Substitutions in a minibinder against a bacterial SCP2 domain-containing protein

Target sequence: MTTRIESPADTPPEVYQYWHKRWCEILSEEHREGILEAGLPGLSFTERVPDAPDGKGYFSYAFDAEGRLDFMEGEGRAVAEYASYEFGFRLLSDPNLDGAKHMEDGSFRIVSEPEHWARLMSLMPILRETCHRTIEEAEKKFDLELPKYW

Starting binder: DPEVDRLLVIAIAFMSIVDNRRARVIREISSGRASDELERALRIDNRKFDEVVRLIRLLIRLLDPGLDEDERRRIRREVRRILRELSEFVRS

Modelled complex:
Amino acid sequence: MTTRIESPADTPPEVYQYWHKRWCEILSEEHREGILEAGLPGLSFTERVPDAPDGKGYFSYAFDAEGRLDFMEGEGRAVAEYASYEFGFRLLSDPNLDGAKHMEDGSFRIVSEPEHWARLMSLMPILRETCHRTIEEAEKKFDLELPKYW
Amino acid sequence: DPEVDRLLVIAIAFMSIVDNRRARVIREISSGRASDELERALRIDNRKFDEVVRLIRLLIRLLDPGLDEDERRRIRREVRRILRELSEFVRS
Repeated sequence: MTTRIESPADTPPEVYQYWHKRWCEILSEEHREGILEAGLPGLSFTERVPDAPDGKGYFSYAFDAEGRLDFMEGEGRAVAEYASYEFGFRLLSDPNLDGAKHMEDGSFRIVSEPEHWARLMSLMPILRETCHRTIEEAEKKFDLELPKYW
Repeated sequence: DPEVDRLLVIAIAFMSIVDNRRARVIREISSGRASDELERALRIDNRKFDEVVRLIRLLIRLLDPGLDEDERRRIRREVRRILRELSEFVRS
């Protein structure tokens, strides 16, 4: 019997860390040209999510000078807030979720550096497709079923 | 520049909407429901996605303090045109 995770926020911390890391690795290895074209090298980001699976209440990531993406300790320069980890996960992964509506009702807010967020969001099809791929990889690696909205 | 920052947030909202419409059409085609109507919709959504990317790039240019005033006015007109077109598109 395969364990089924009902909410993204209930993802075991080691699985959460795995798929986020793989997401960064695939983007760095396979999509470097798009990262460079978007002007992302040197930029850093924080997503504040009160119910992150590891209990930290946020996660941060940065592009180095060569456009390689990885997670970082502490807060990045460009900050956004999400009402929950589920909303953040769905904004990235769910083709039917209306992100504009959630900005309007305050469940998703750009706190700082909207230019940096706009540059990142210009890659959304790649970010989303990479997320779908890494969730499927995590399901196989850990022999569990994760929430999917695609 | 607070005005440009607000417009960048609006552009992010348009990116989310257009990208989601495009992703939905791709999923329907991949599920075996391909048709002339869906292929036409994908071409339109791809073009609108490119327009949002162009909008973002124009807004970033407006943040350049060295931008010539005539060029700044031209870019602002183009930004307003694209915002109007995207607003009409997302309401359709």

None of these binders has been made or assayed, so every structure and binding effect here is a computed prediction.

1. Q: Binder I56, in helix 2, rests against target A118. True or false: I56L strengthens predicted binding. A: False; predicted binding gets much weaker, and the variant has no reliable placement on the target. Leucine is as large and hydrophobic as isoleucine, so the difference in branching may spoil the fit, though no contacts are available to confirm this.

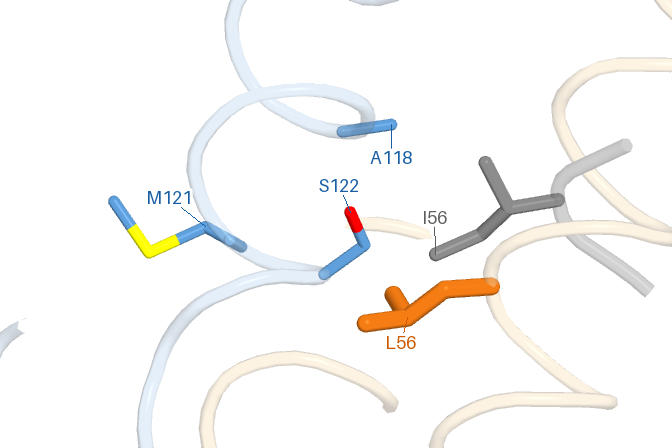
I56L beside target A118, M121 and S122, with the old side chain in gray, the new one in orange and target residues in blue. Only one of the repeated predictions is pictured each time, with dashes for its possible hydrogen bonds; the text follows the consensus of the predictions, so the two can differ.

2. Q: In binder helix 1, D5 touches target P114, M15 touches target M121, and A23 grazes target P95 and R128. Binder D19 lies against target M124 and P125 and forms a salt bridge with R128. Is D5L/M15I/D19N/A23V a predicted gain in affinity? A: No, it sharply reduces predicted affinity, and no convincing complex emerges. Neutral asparagine cannot keep the salt bridge, which may contribute, but any of the four substitutions could be responsible.

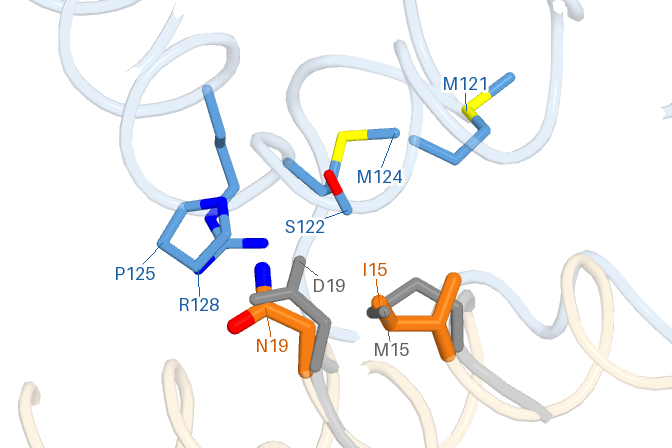
D19N and M15I near target M121, S122, M124, P125 and R128, with the variant laid onto the earlier design's pose.

3. Q: Binder L8 contacts target P114 and E115, binder A13 meets target A100, binder D19 pairs with target R128, and binder L63 touches target E115. Does L8K/A13K/D19E/L63E damage the modelled interface? A: Yes, binding is expected to suffer badly, and the binder's position becomes uncertain. Three nonpolar side chains become charged at once, which may make them costly to shield from water, although their separate effects are unknown.

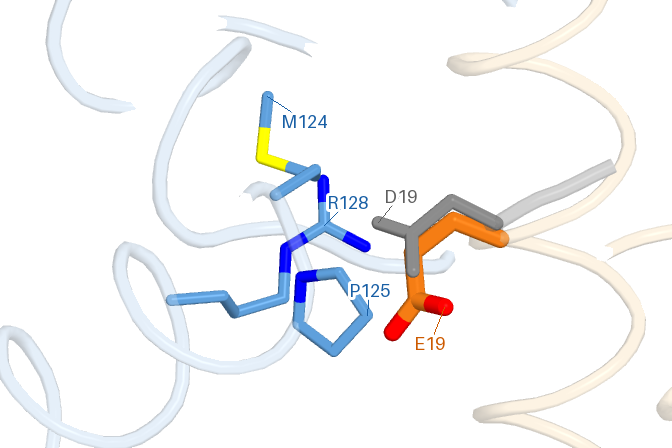
D19E beside target M124, P125 and R128.

4. Q: Binder A13, in helix 1, sits against target A100. Which direction does predicted binding move with A13V? A: Steeply downward. The valine meets target G99, M103 and F108, and the binder shifts. Some packing appears elsewhere, but binder I17 leaves target A100, binder L8 leaves target E115, and binder N20 loses its hydrogen bond to the backbone of target L97. A side chain that branches right beside the helix backbone may push the binder out of register.

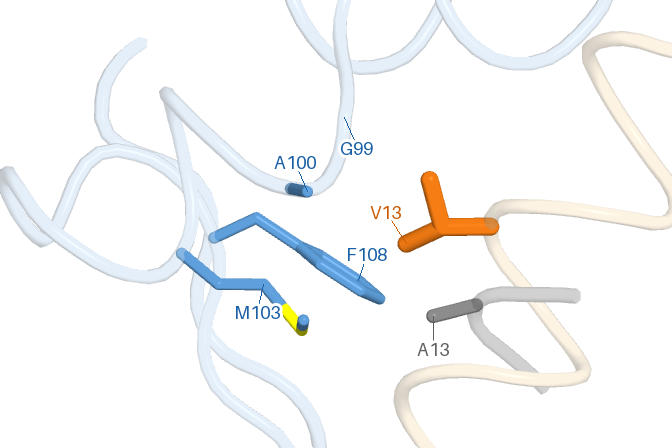
A13V among target G99, A100, M103 and F108.

5. Q: Binder A23, in helix 1, only brushes target P95 and R128. True or false: A23P strengthens predicted binding. A: False; binding is predicted to be far weaker, with no dependable bound arrangement. Proline lacks the backbone hydrogen that a helix needs for bonding, so it probably distorts the helix carrying most of the contacts.

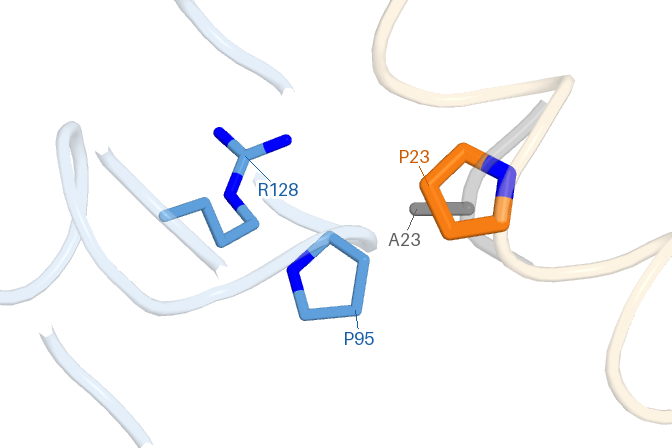
A23P next to target P95 and R128.

6. Q: Binder S16 hydrogen-bonds to the backbone of target G99, and binder V53 grazes target S122. Binder D19 and R57 form salt bridges with target R128 and E37, respectively. Is S16D/D19L/V53F/R57K expected to raise affinity? A: No, computed affinity drops greatly, and the variant cannot be placed with confidence. Leucine cannot pair with target R128, and aspartate may bury a charge in a largely nonpolar spot, but neither cause is isolated.

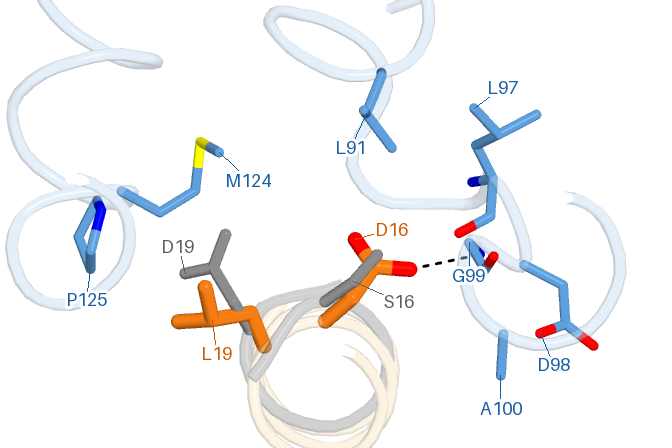
D19L and S16D near target L91, L97, G99, A100, M124 and P125.

7. Q: Binder L8, early in helix 1, leans on target P114 and E115. Does L8R damage the modelled interface? A: Yes, predicted binding suffers severely, leaving no trustworthy pose. Arginine might seem a good partner for a glutamate, but the result suggests that leucine's nonpolar packing matters more at this position.

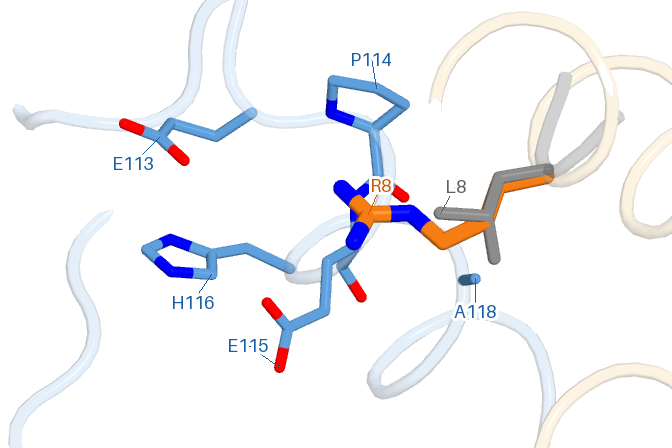
L8R near target E113, P114, E115, H116 and A118, with the variant laid onto the earlier design's pose.

8. Q: Binder D5, near the start of helix 1, touches target P114. Which direction does predicted binding move with D5K? A: Strongly upward, and this variant replaces the starting design as the running best. The lysine still touches target P114, while a few contacts elsewhere disappear, including the salt bridge from binder R57 to target E37. The contacts therefore do not explain the gain. Plausibly, a positive charge suits the neighbourhood of target E115 better than a negative one.

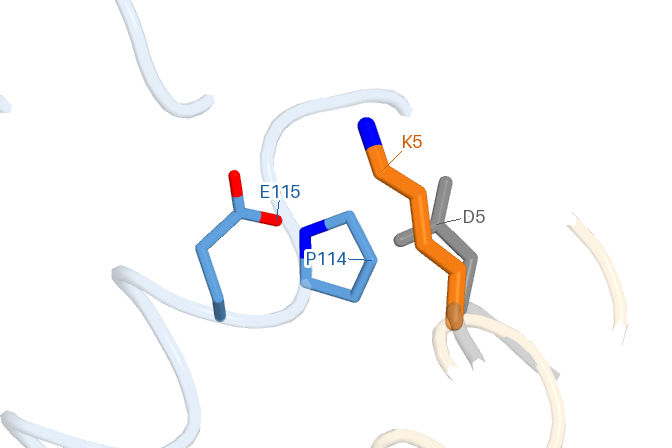
D5K beside target P114 and E115.

9. Q: In the running best, which now carries D5K, binder A13 still meets target A100. True or false: A13K strengthens predicted binding. A: False; predicted binding is essentially unchanged, and the variant is set aside. The lysine lies along target M103 instead. Its slender, flexible chain may find room where the branched valine does not, though the two are compared in different backgrounds.

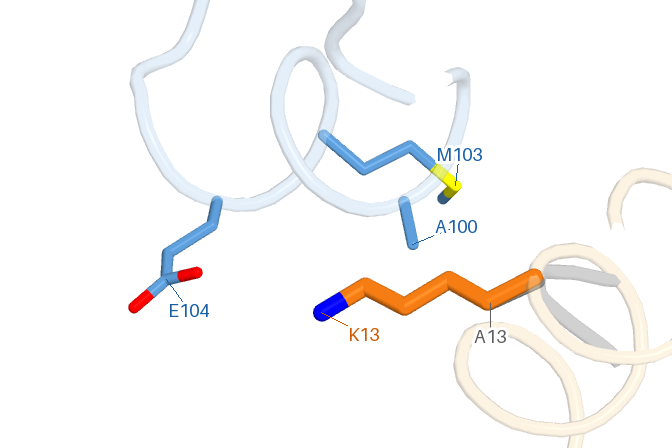
A13K near target A100, M103 and E104.

10. Q: Along binder helix 1, A13 touches target A100, M15 touches target M121, S16 now only skims target G99 and A100, and I26 has no lasting partner. Is A13K/M15N/S16F/I26K a predicted gain in affinity? A: Yes, computed affinity improves, and all four substitutions join D5K in the running best. Binder F16 settles among target L91, G99, M103, F108 and M121, and binder N15 hydrogen-bonds to the backbone of target M121. Binder K13 and K26 form salt bridges with target E104 and E129, respectively, while binder F49 and V53 gain contact with target S122. Filling a hydrophobic pocket and pairing with nearby acids could both help, but no single substitution can take the credit.

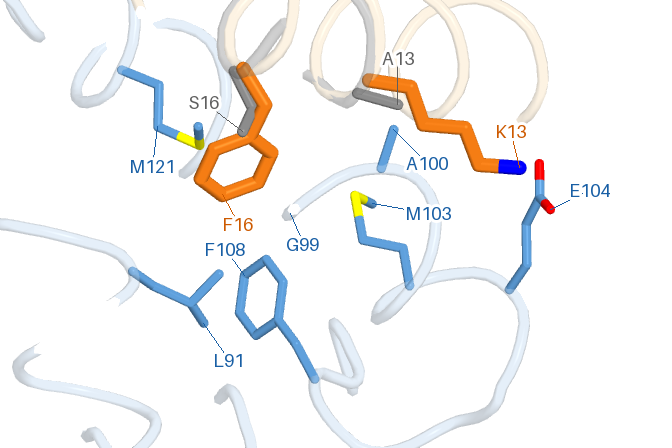
S16F and A13K among target L91, G99, A100, M103, E104, F108 and M121.

11. Q: Binder I56, in helix 2, still rests on target A118. Does I56M damage the modelled interface? A: No, binding is expected to hold, and the running best keeps isoleucine. Methionine preserves the contact, while binder L8 and F49 pick up target P114 and M124, respectively. Its unbranched chain may adapt where leucine cannot, although the surrounding binder also differs from that in the first variant.

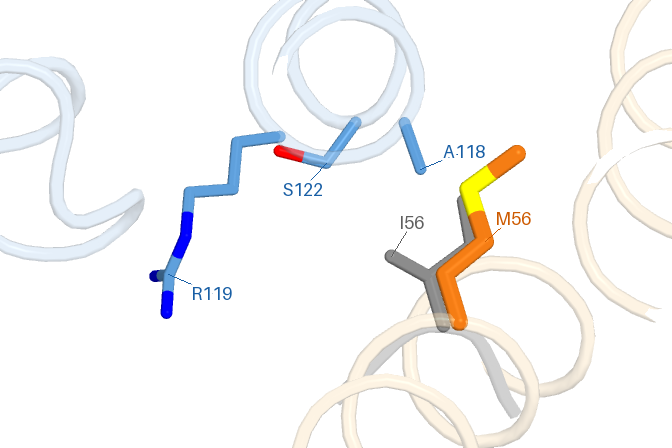
I56M beside target A118, R119 and S122.

12. Q: Binder K13 lies against target A100 and M103 and pairs with E104, while binder K26 pairs with target E129. Binder I56 and L63 touch target A118 and E115, respectively. Which direction does predicted binding move with K13N/K26Y/I56V/L63Y? A: Far downward. Both salt bridges vanish: binder N13 keeps only target M103, and binder Y26 finds no stable partner. The new helix 2 residues retain their contacts, but other interactions lapse, including a salt bridge from binder K5 to target E115. Poorer charge matching is a likely contributor, though the four effects cannot be separated.

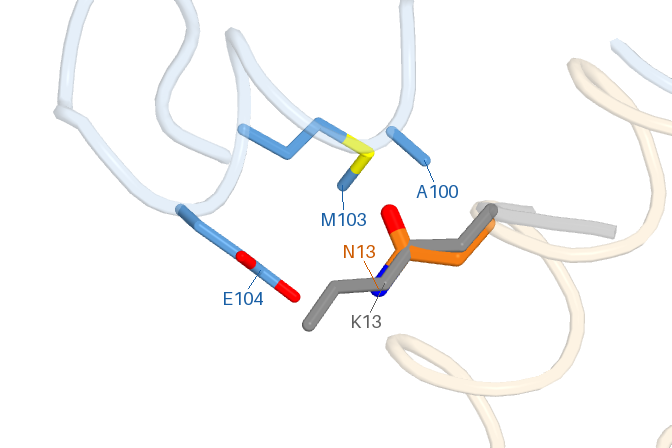
K13N near target A100, M103 and E104.

13. Q: Binder I17 touches target A100, and binder R24 hydrogen-bonds to the backbone of target P95. Binder D19 pairs with target R128, and binder R57 is again paired with target E37. True or false: I17S/D19E/R24M/R57K strengthens predicted binding. A: False; predicted binding stays about level, and the running best stands. Both salt bridges and the hydrogen bond go, and binder S17 scarcely reaches target A100, while binder M24 lies against target P95 and N96. Either the lost interactions are worth little or the new loop packing offsets them.

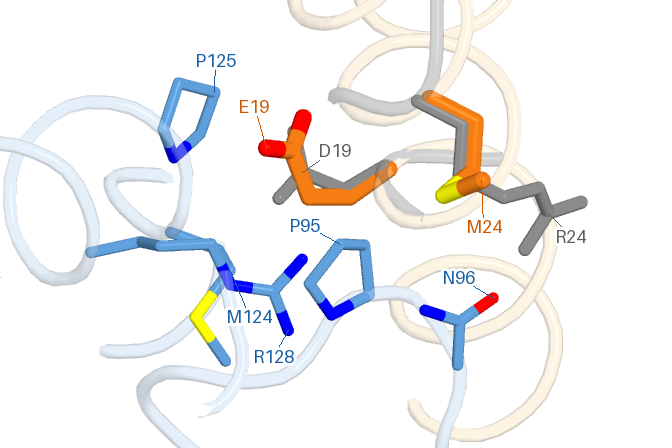
D19E and R24M near target P95, N96, M124, P125 and R128.

14. Q: Binder F16 occupies the pocket formed by target L91, G99, M103, F108 and M121. Is F16M a predicted gain-of-affinity substitution? A: No, computed affinity is about the same, so phenylalanine stays. Methionine loses target L91 but reaches the rest, suggesting that a sizeable hydrophobic side chain serves here even without an aromatic ring.

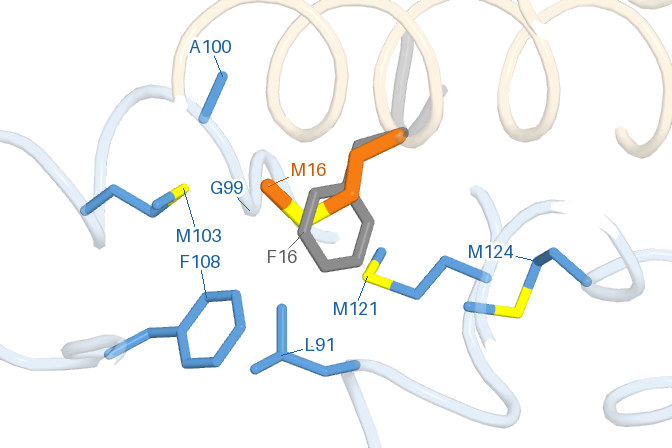
F16M among target L91, G99, A100, M103, F108, M121 and M124.

15. Q: Binder R27, late in helix 1, lies against target W150. Does R27Q damage the modelled interface? A: No, predicted binding holds, though the substitution is not carried forward. Glutamine also rests on the tryptophan, and binder A23 gains contact with target R128. This position seems not to require a positive charge.

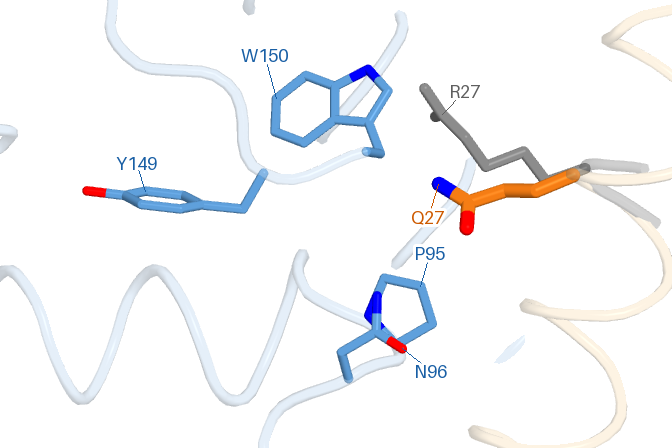
R27Q near target P95, N96, Y149 and W150.

16. Q: Binder I12 nestles among target M103, I110, W117, A118 and M121. Binder K13 and K26 pair with target E104 and E129, and binder I60 touches target R119. Which direction does predicted binding move with I12M/K13L/K26G/I60W? A: Sharply downward, with no credible complex to inspect. The variant alters a well-enclosed side chain, removes two positive charges, puts glycine in a helix and adds bulk to helix 2. Any of these could contribute.

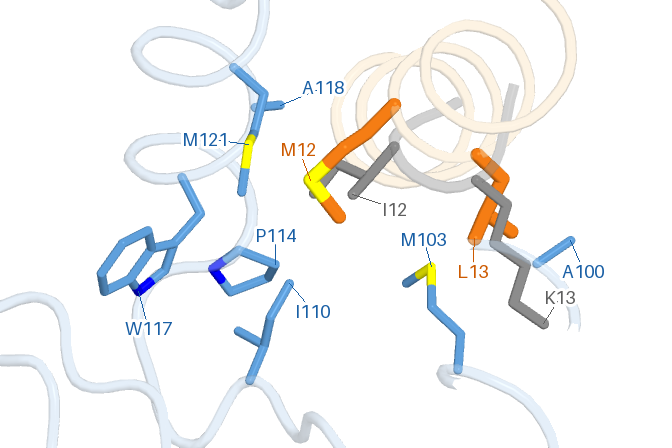
I12M and K13L among target A100, M103, I110, P114, W117, A118 and M121.

17. Q: Binder K13 contacts target A100 and M103 and forms a salt bridge with E104. True or false: K13R strengthens predicted binding. A: False; predicted binding hardly moves, and lysine stays. Arginine keeps the packing against target A100 and M103 without the salt bridge, suggesting that this particular pairing is dispensable, at least while the packing and positive charge remain.

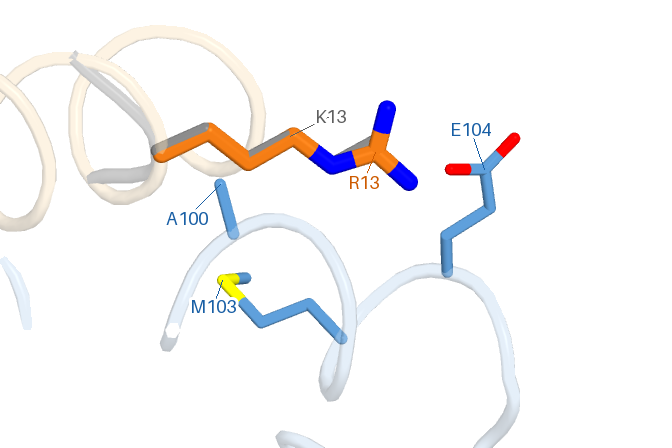
K13R beside target A100, M103 and E104.

The best design overall is variant 10, which carries D5K/A13K/M15N/S16F/I26K. It is predicted to bind far better than the starting design, and its interface is modelled with confidence.

Final binder: DPEVKRLLVIAIKFNFIVDNRRARVKREISSGRASDELERALRIDNRKFDEVVRLIRLLIRLLDPGLDEDERRRIRREVRRILRELSEFVRS

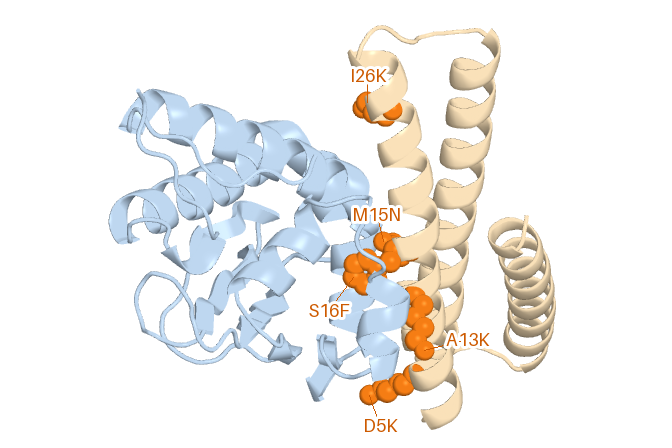
The final complex, with the target in pale blue, the binder in pale orange and the side chains that differ from the start as orange spheres.

Against this target, the predictions favor a helix with a hydrophobic centre and positive charges near the surrounding glutamates. At the centre, binder I12 and F16 cover the patch around target M103 and M121, with methionine a comparable choice at position 16. Lysine at binder position 5, near target E115, is the only substitution that improves predicted binding on its own. Binder K13 and K26, facing target E104 and E129, are favored as part of a set with N15 and F16. Binder N15 and N20 supply hydrogen bonds to the target backbone, while binder F49, V53, I56 and I60 add nonpolar support from helix 2.

The predictions tolerate the binder substitutions K13R, R27Q and I56M, as well as I17S/D19E/R24M/R57K together, so not every modelled salt bridge is essential. They disfavor arginine at binder position 8, valine at 13, proline at 23 and leucine at 56, each tried alone in the starting design. They also disfavor both variants that remove binder K13 and K26 together, although other substitutions accompany that loss.